Scientist: The target is NirD, the small subunit of nitrite reductase from Piscirickettsiaceae, with this sequence: MNEFQPVCKVDELVPDAGVAALMQDTQIALFYVGGEVFAMDNFDPVGRANVMSRGMTGDLNGELMVASPLQKQHYSLRSGECLDNPEIVIPVYEACIDGDWVKVRVP

The starting design is a 72-residue minibinder: QSELEEFLEKFLSGDEDSYELYKEFDKFWYEDVFGEDPEEYDDSPGYINFSDEQLRDILKDEAEFLLELLEQ

In silico complex, binder last:
């Protein structure tokens, strides 16, 4: 059963940057951009390391994205799709802000 | 390269606090990998809900992956 679980307080996030969170056995990367929280798997499939939280966020032609730290691949924060190589997709998770809490639903 | 090996030795020694090791490694990521000033990220914990042991394991794994990439 997957349900929204609290991860951290909103003030633990860094605007426009990533943090890594461990939820059960899943490492997720959390991004706080424009007052909205985005969650994706922390594993960079190109670099083969849990480093997506170290990526840099940005806006590429209206698409909110994160650039991976090792290979500088660009992934959509909303869909997890790699803009530079459309065959690659990082799992994204539903995330929300509920009061002072950031909550994420992992399968 | 030899800098990453020295960093790994710090993990193996077990003498330093894992948060201090994280801050040192975080600077390496921004300066050596991105070529950027890490100042904007100094206040972030970077890792949430990780035990001290889990943080050490993750940082070690990250350093080992970087060493493998540099050997390529």
């Amino acid at each position: 059963m997957n349900e929204f679980q609290p991860v951290c307080k909103v003030d633990e996030l860094v605007p426009d940057a990533g943090v890594a969170a461990l939820m059960q056995d899943t490492q997720i990367a959390l991004f706080y951009v424009g007052g909205e929280v985005f969650a994706m798997d922390n594993f960079d499939p190109v670099g083969r390391a849990n480093v997506m939280s170290r990526g840099m966020t940005g806006d590429l032609n209206g698409e909110l994205m994160v650039a991976s730290p090792l290979q500088k691949q660009h992934y959509s924060l909303r869909s997890g799709e790699c803009l530079d190589n459309p065959e690659i997709v990082i799992p994204v998770y539903e995330a929300c802000i509920d009061g002072d809490w950031v909550k994420v639903r992992v399968p | 390269q030899s800098e990453l090996e020295e960093f790994l030795e710090k993990f193996l020694s077990g003498d330093e606090d894992s948060y201090e090791l994280y801050k040192e490694f975080d600077k390496f990521w921004y300066e050596d990998v991105f070529g950027e000033d890490p100042e904007e990220y100094d206040d972030s914990p970077g890792y949430i809900n990780f035990s001290d042991e889990q943080l050490r394991d993750i940082l070690k794994d990250e350093a080992e992956f970087l060493l493998e990439l540099l050997e390529q």

How does it sit?

Colleague: Every structure and outcome here is computed, and real binding may differ. A binder loop runs along a target strand: G46 and I48 make backbone hydrogen bonds to it, and F50 lies against the target's A20, A21, L22 and Q27. From the binder's second and third helices, D26 and E62 form salt bridges with target R54, while W29 and F34 cover the surface around target P69.

Scientist: We open with G46→I. I'm worried it might wreck binding. Should I be?

Colleague: No, predicted binding is about the same. Isoleucine keeps the backbone hydrogen bond to target A20, which needs no particular side chain, and adds nothing. The starting design remains our template, the best so far.

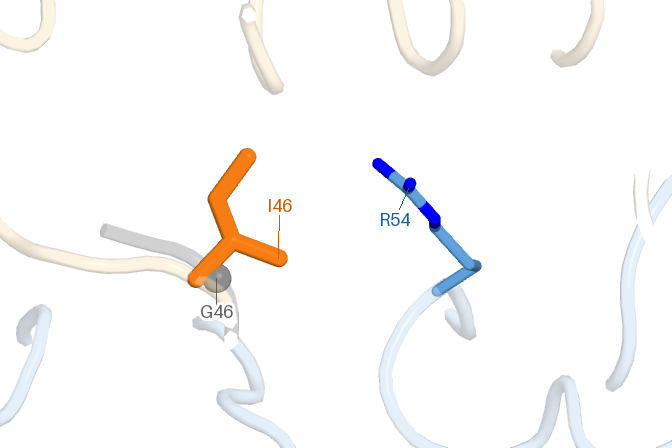
G46→I near target R54, with the old residue gray, the new one orange and the target blue. Only one of the repeated predictions is pictured each time, with dashes for its possible hydrogen bonds; a bond that most other predictions lack is treated as absent in the text.

Scientist: How does Q54→F/I58→N/F65→Q bind compared with the template?

Colleague: About equally in the model, so the template stays. In the third helix, F54 leans on target L22, N58 hydrogen-bonds to target Q27, and Q65 reaches target R48 and L70 as well as A49. The extra contacts bring no net gain.

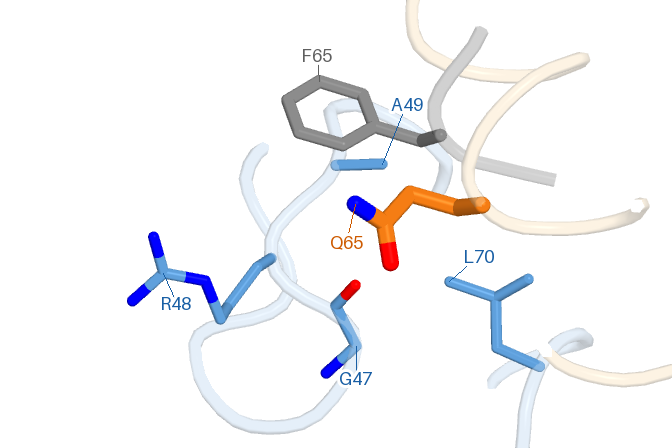
F65→Q with target G47, R48, A49 and L70.

Scientist: Is I58→Q/F65→A favourable or unfavourable?

Colleague: Favourable, by prediction, and it becomes the template. Where isoleucine only grazed target Q27, glutamine hydrogen-bonds to the backbone of target N50. Position 65 trades target A49 for L70, and binder V33 gains a backbone hydrogen bond to target K72. Losing the bulky ring may let the helices settle, but either mutation could be responsible.

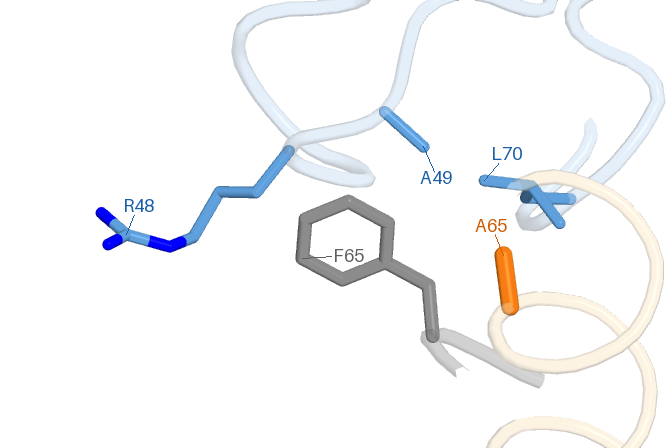
F65→A with target R48, A49 and L70.

Scientist: Should I fear for binding with Y47→D/F50→D/L59→Q?

Colleague: Yes, it is predicted to be far worse, with no reliable placement of the binder. Y47 lay against target A20 and hydrogen-bonded to R54, F50 covered the strand, and L59 only brushed R54. Putting charges against a largely nonpolar strand is probably costly. We keep the template.

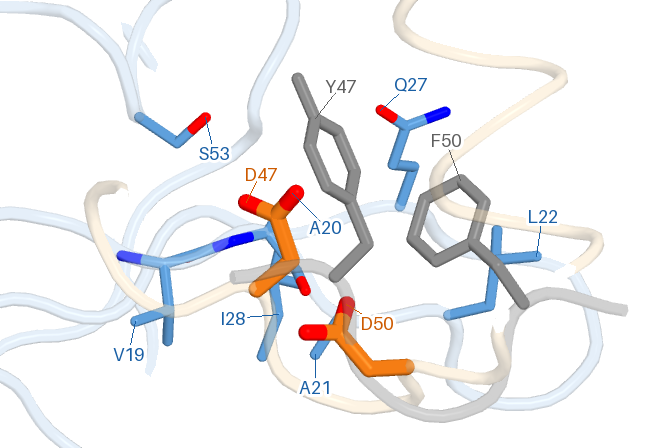
F50→D and Y47→D laid onto the earlier pose, near target V19 to L22 and Q27.

Scientist: How does Q54→A compare?

Colleague: Its modelled binding matches the template's, so we don't adopt it. Alanine gives up most of glutamine's contact with target L22, which suggests that contact matters little.

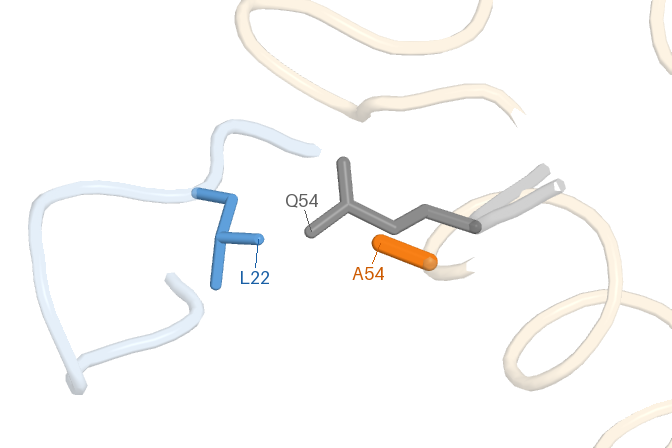
Q54→A beside target L22.

Scientist: Which way does V33→E/N49→W/F50→L go?

Colleague: It is strongly unfavourable in the prediction, and the model can't settle on a pose. In the template, V33 touches target P69, N49 hydrogen-bonds to the backbone of target L22, and F50 sits beside it. A new charge, a bulky indole or the missing phenyl ring could each be at fault. We drop it.

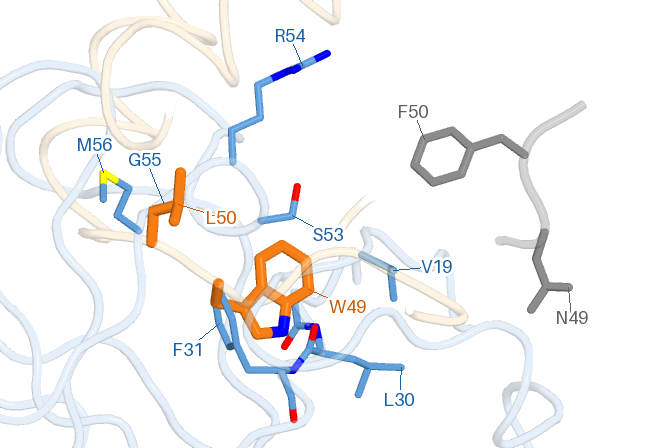
N49→W and F50→L laid onto the earlier pose, with target residues including V19, L30, F31 and R54.

Scientist: Might V33→T/E36→G/F50→I damage binding?

Colleague: Yes, binding is predicted to weaken, so the template holds. T33 hardly reaches target P69 and K72, G36 loses target M56, and I50 makes no lasting contact. Binder N49 also loses its hydrogen bond to target L22. A short, branched side chain may be unable to span the ring's site, though it isn't tested alone.

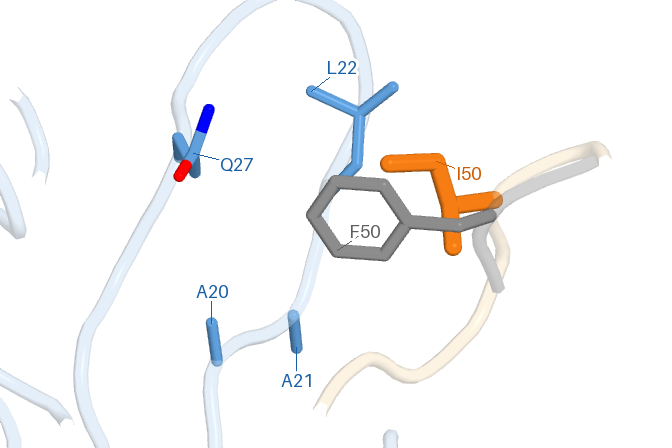
F50→I with target A20, A21, L22 and Q27.

Scientist: Describe how F50→Y binds relative to the template.

Colleague: Much the same, as computed, and the template is unchanged. Tyrosine keeps the ring's contacts and adds a hydrogen bond to target Q27, but binder N49 and V33 lose theirs. Either ring seems to suit the site.

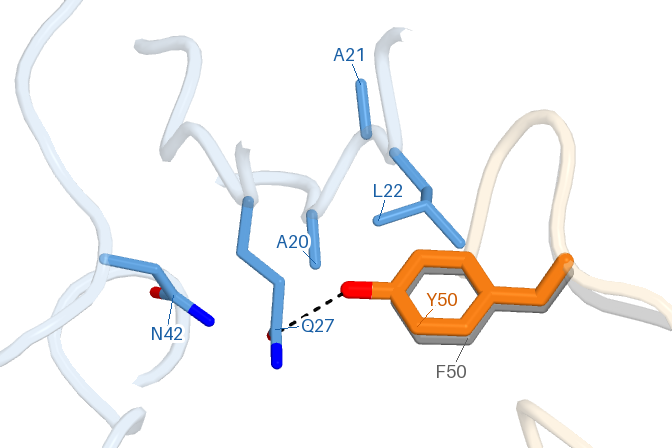
F50→Y with target A20, A21, L22, Q27 and N42.

Scientist: Is Y47→P good or bad for binding?

Colleague: Good, the model predicts, and we carry it forward. Proline only skims target V19 and A20, the tyrosine's hydrogen bond to target R54 goes, and so does binder G46's bond to A20. However, binder Y22 now hydrogen-bonds to both A20 and R54. I infer that removing one tyrosine makes room for the other, and proline may also stiffen the loop.

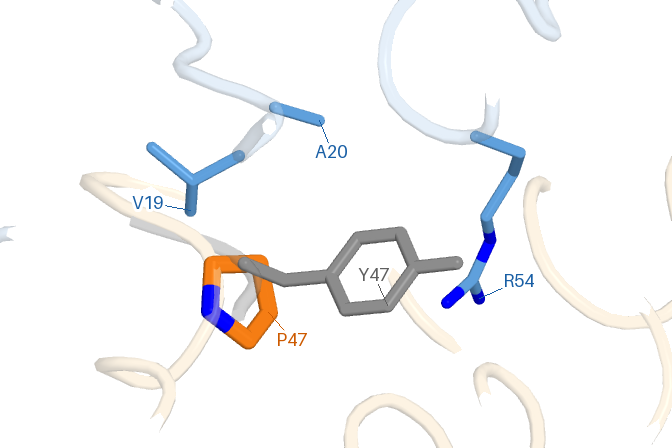
Y47→P with target V19, A20 and R54.

Scientist: Is W29→D/F50→I cause for worry?

Colleague: Yes, expected binding is far worse, and no dependable pose emerges. W29 covered target V51, R54, P69 and L70, which a small, charged aspartate is unlikely to manage. With F50's ring gone too, both helix and loop probably lose an anchor. The template stands.

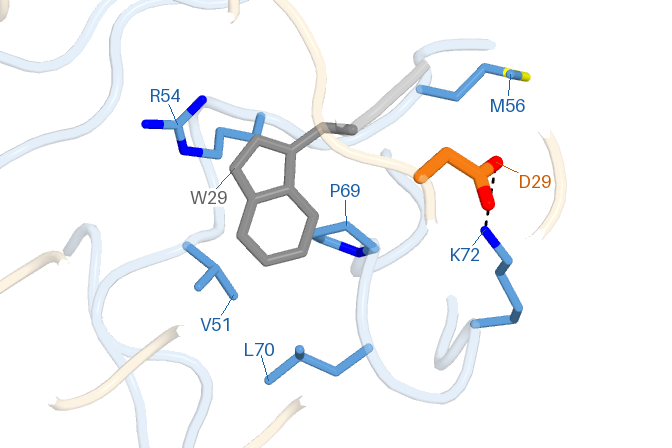
W29→D with target V51, R54, M56, P69, L70 and K72.

Scientist: How does F34→L/L69→V measure up?

Colleague: It is predicted to bind more weakly, so we pass on it. Leucine keeps target M56 and P69 but loses G55, A67 and K72, and binder Y22 loses hydrogen bonds. V69 still meets target L70 and adds Q71, so the smaller footprint at 34 is the likelier cause.

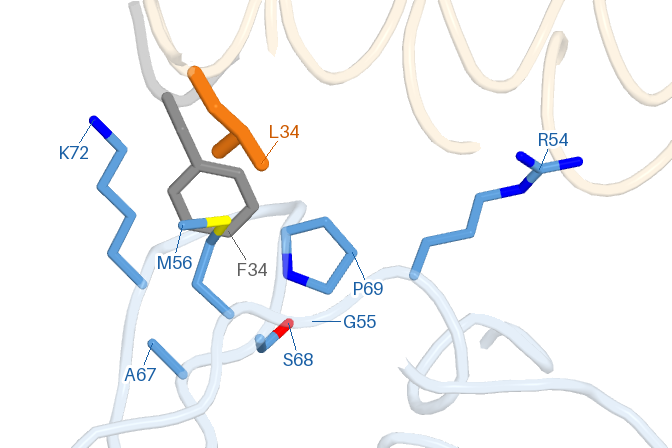
F34→L with target R54 to M56, A67 to P69 and K72.

Scientist: Favourable or unfavourable: Y22→M/W29→E?

Colleague: Unfavourable in the model, and not kept. The pose shifts. Methionine retains the backbone hydrogen bond to target R54 but loses the tyrosine's links to target A20 and S53. E29 forms a salt bridge with target K72, which apparently cannot make up for the two rings.

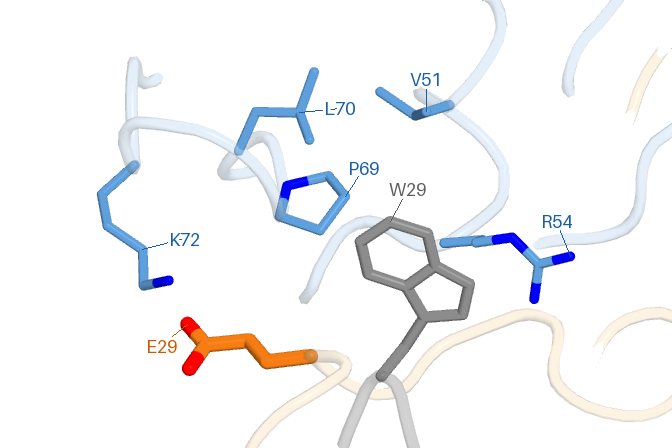
W29→E with target V51, R54, P69, L70 and K72.

Scientist: Could W29→T hurt?

Colleague: Yes, predicted binding falls, and we stay with the template. Of the tryptophan's partners, threonine reaches only target P69, and binder Y22, Y30 and F34 lose contacts too. This single mutation suggests the large ring both covers the target and supports its neighbours.

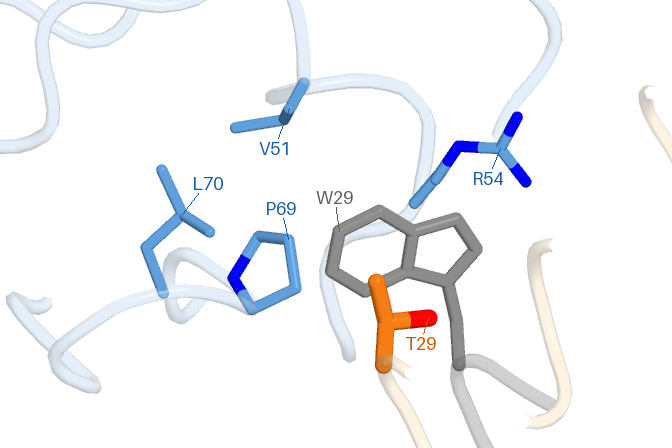
W29→T with target V51, R54, P69 and L70.

Scientist: How does E16→G/E36→V/Q54→E compare with the template?

Colleague: It is predicted to bind more tightly and takes over as template. Position 16 has no stable target contact either way, 36 still meets target M56, and 54 still meets target L22. Valine may suit the greasy methionine better than glutamate does, but the contacts don't explain the gain.

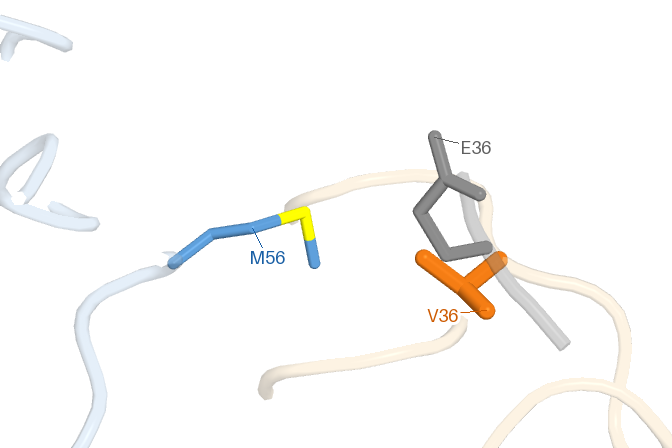
E36→V beside target M56.

Scientist: What is the verdict on Y22→H/E62→L/L69→M?

Colleague: Strongly unfavourable, as modelled, so it is discarded. H22 hydrogen-bonds to target R54 but loses A20. L62 touches target V51 and R54 but cannot form the salt bridge, while M69 keeps target L70. Weakening the polar network around that arginine is a plausible cause.

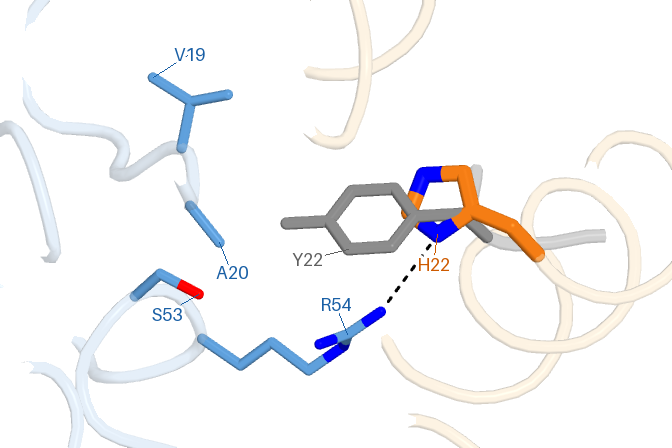
Y22→H with target V19, A20, S53 and R54.

Scientist: Need I worry about D32→N?

Colleague: Yes, computed binding worsens, and the template stays. Neither residue holds a contact with the target, yet binder Y22 loses hydrogen bonds to target A20 and R54, and W29 loses target V51. The effect looks indirect, and the contacts don't show how it arises.

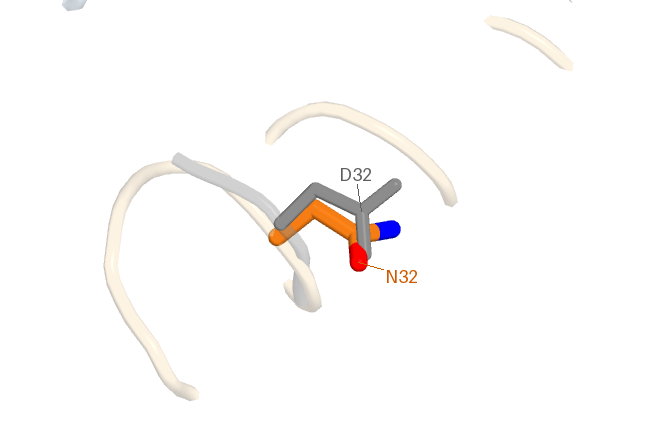
D32→N, with no target residue close enough to draw.

Scientist: How does F25→L/Y30→M/L69→V bind by comparison?

Colleague: More tightly, by prediction, so it becomes the template. Position 25 still only grazes target R54, M30 has less contact with target M56 than tyrosine had, and V69 keeps target L70. No new contact accounts for the improvement. L69→V also appeared in a losing round, which adds to the suspicion on F34→L there.

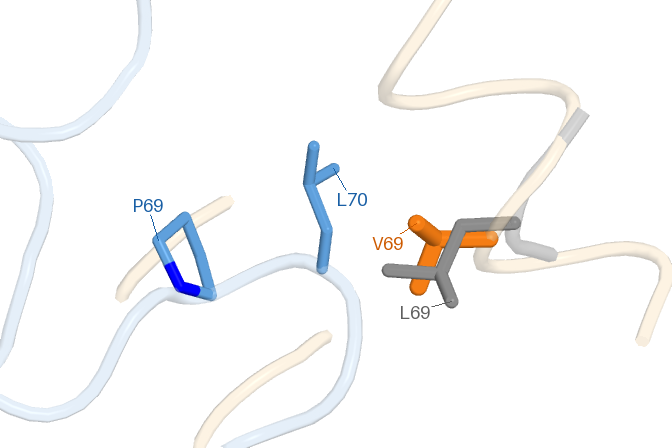
L69→V with target P69 and L70.

Scientist: Which design is best overall?

Colleague: That one, which combines I58→Q/F65→A, Y47→P, E16→G/E36→V/Q54→E and F25→L/Y30→M/L69→V. It is predicted to bind far better than the start, with a confidently modelled interface. Its sequence is: QSELEEFLEKFLSGDGDSYELYKELDKFWMEDVFGVDPEEYDDSPGPINFSDEELRDQLKDEAEALLEVLEQ

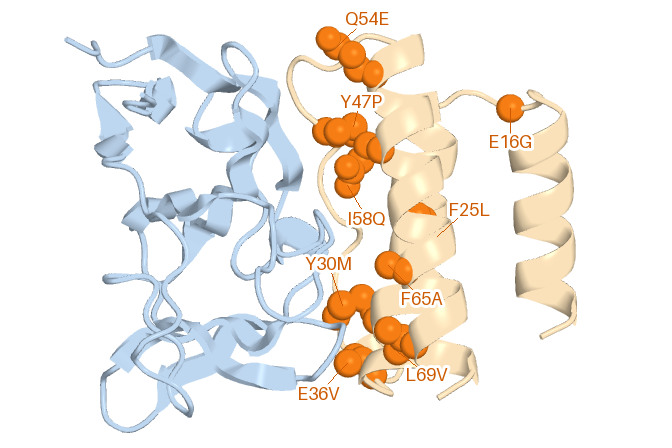
The final complex, with the target pale blue, the binder pale orange and side chains that differ from the start as orange spheres.

Scientist: So what does this target want from a binder?

Colleague: The predictions favour a loop paired with the target's A20 to L22 strand, using the backbone of binder I48 and an aromatic ring at 50, either phenylalanine or tyrosine. Proline beats tyrosine at 47, apparently by letting binder Y22 bridge target A20 and R54. That arginine takes salt bridges from binder D26 and E62, while the large rings of W29 and F34 cover the patch around target P69. Glutamine at 58 offers hydrogen bonds, and modest nonpolar side chains serve at 36, 65 and 69, though these all arrived in groups.

The predictions argue against shrinking the rings at 22, 29, 34 and 50, putting charges in their place, or removing the acid at 62, although among these only 29 was shown to suffer from a lone mutation. Binder position 54 is tolerant, but D32 is best kept even though it makes no steady contact with the target.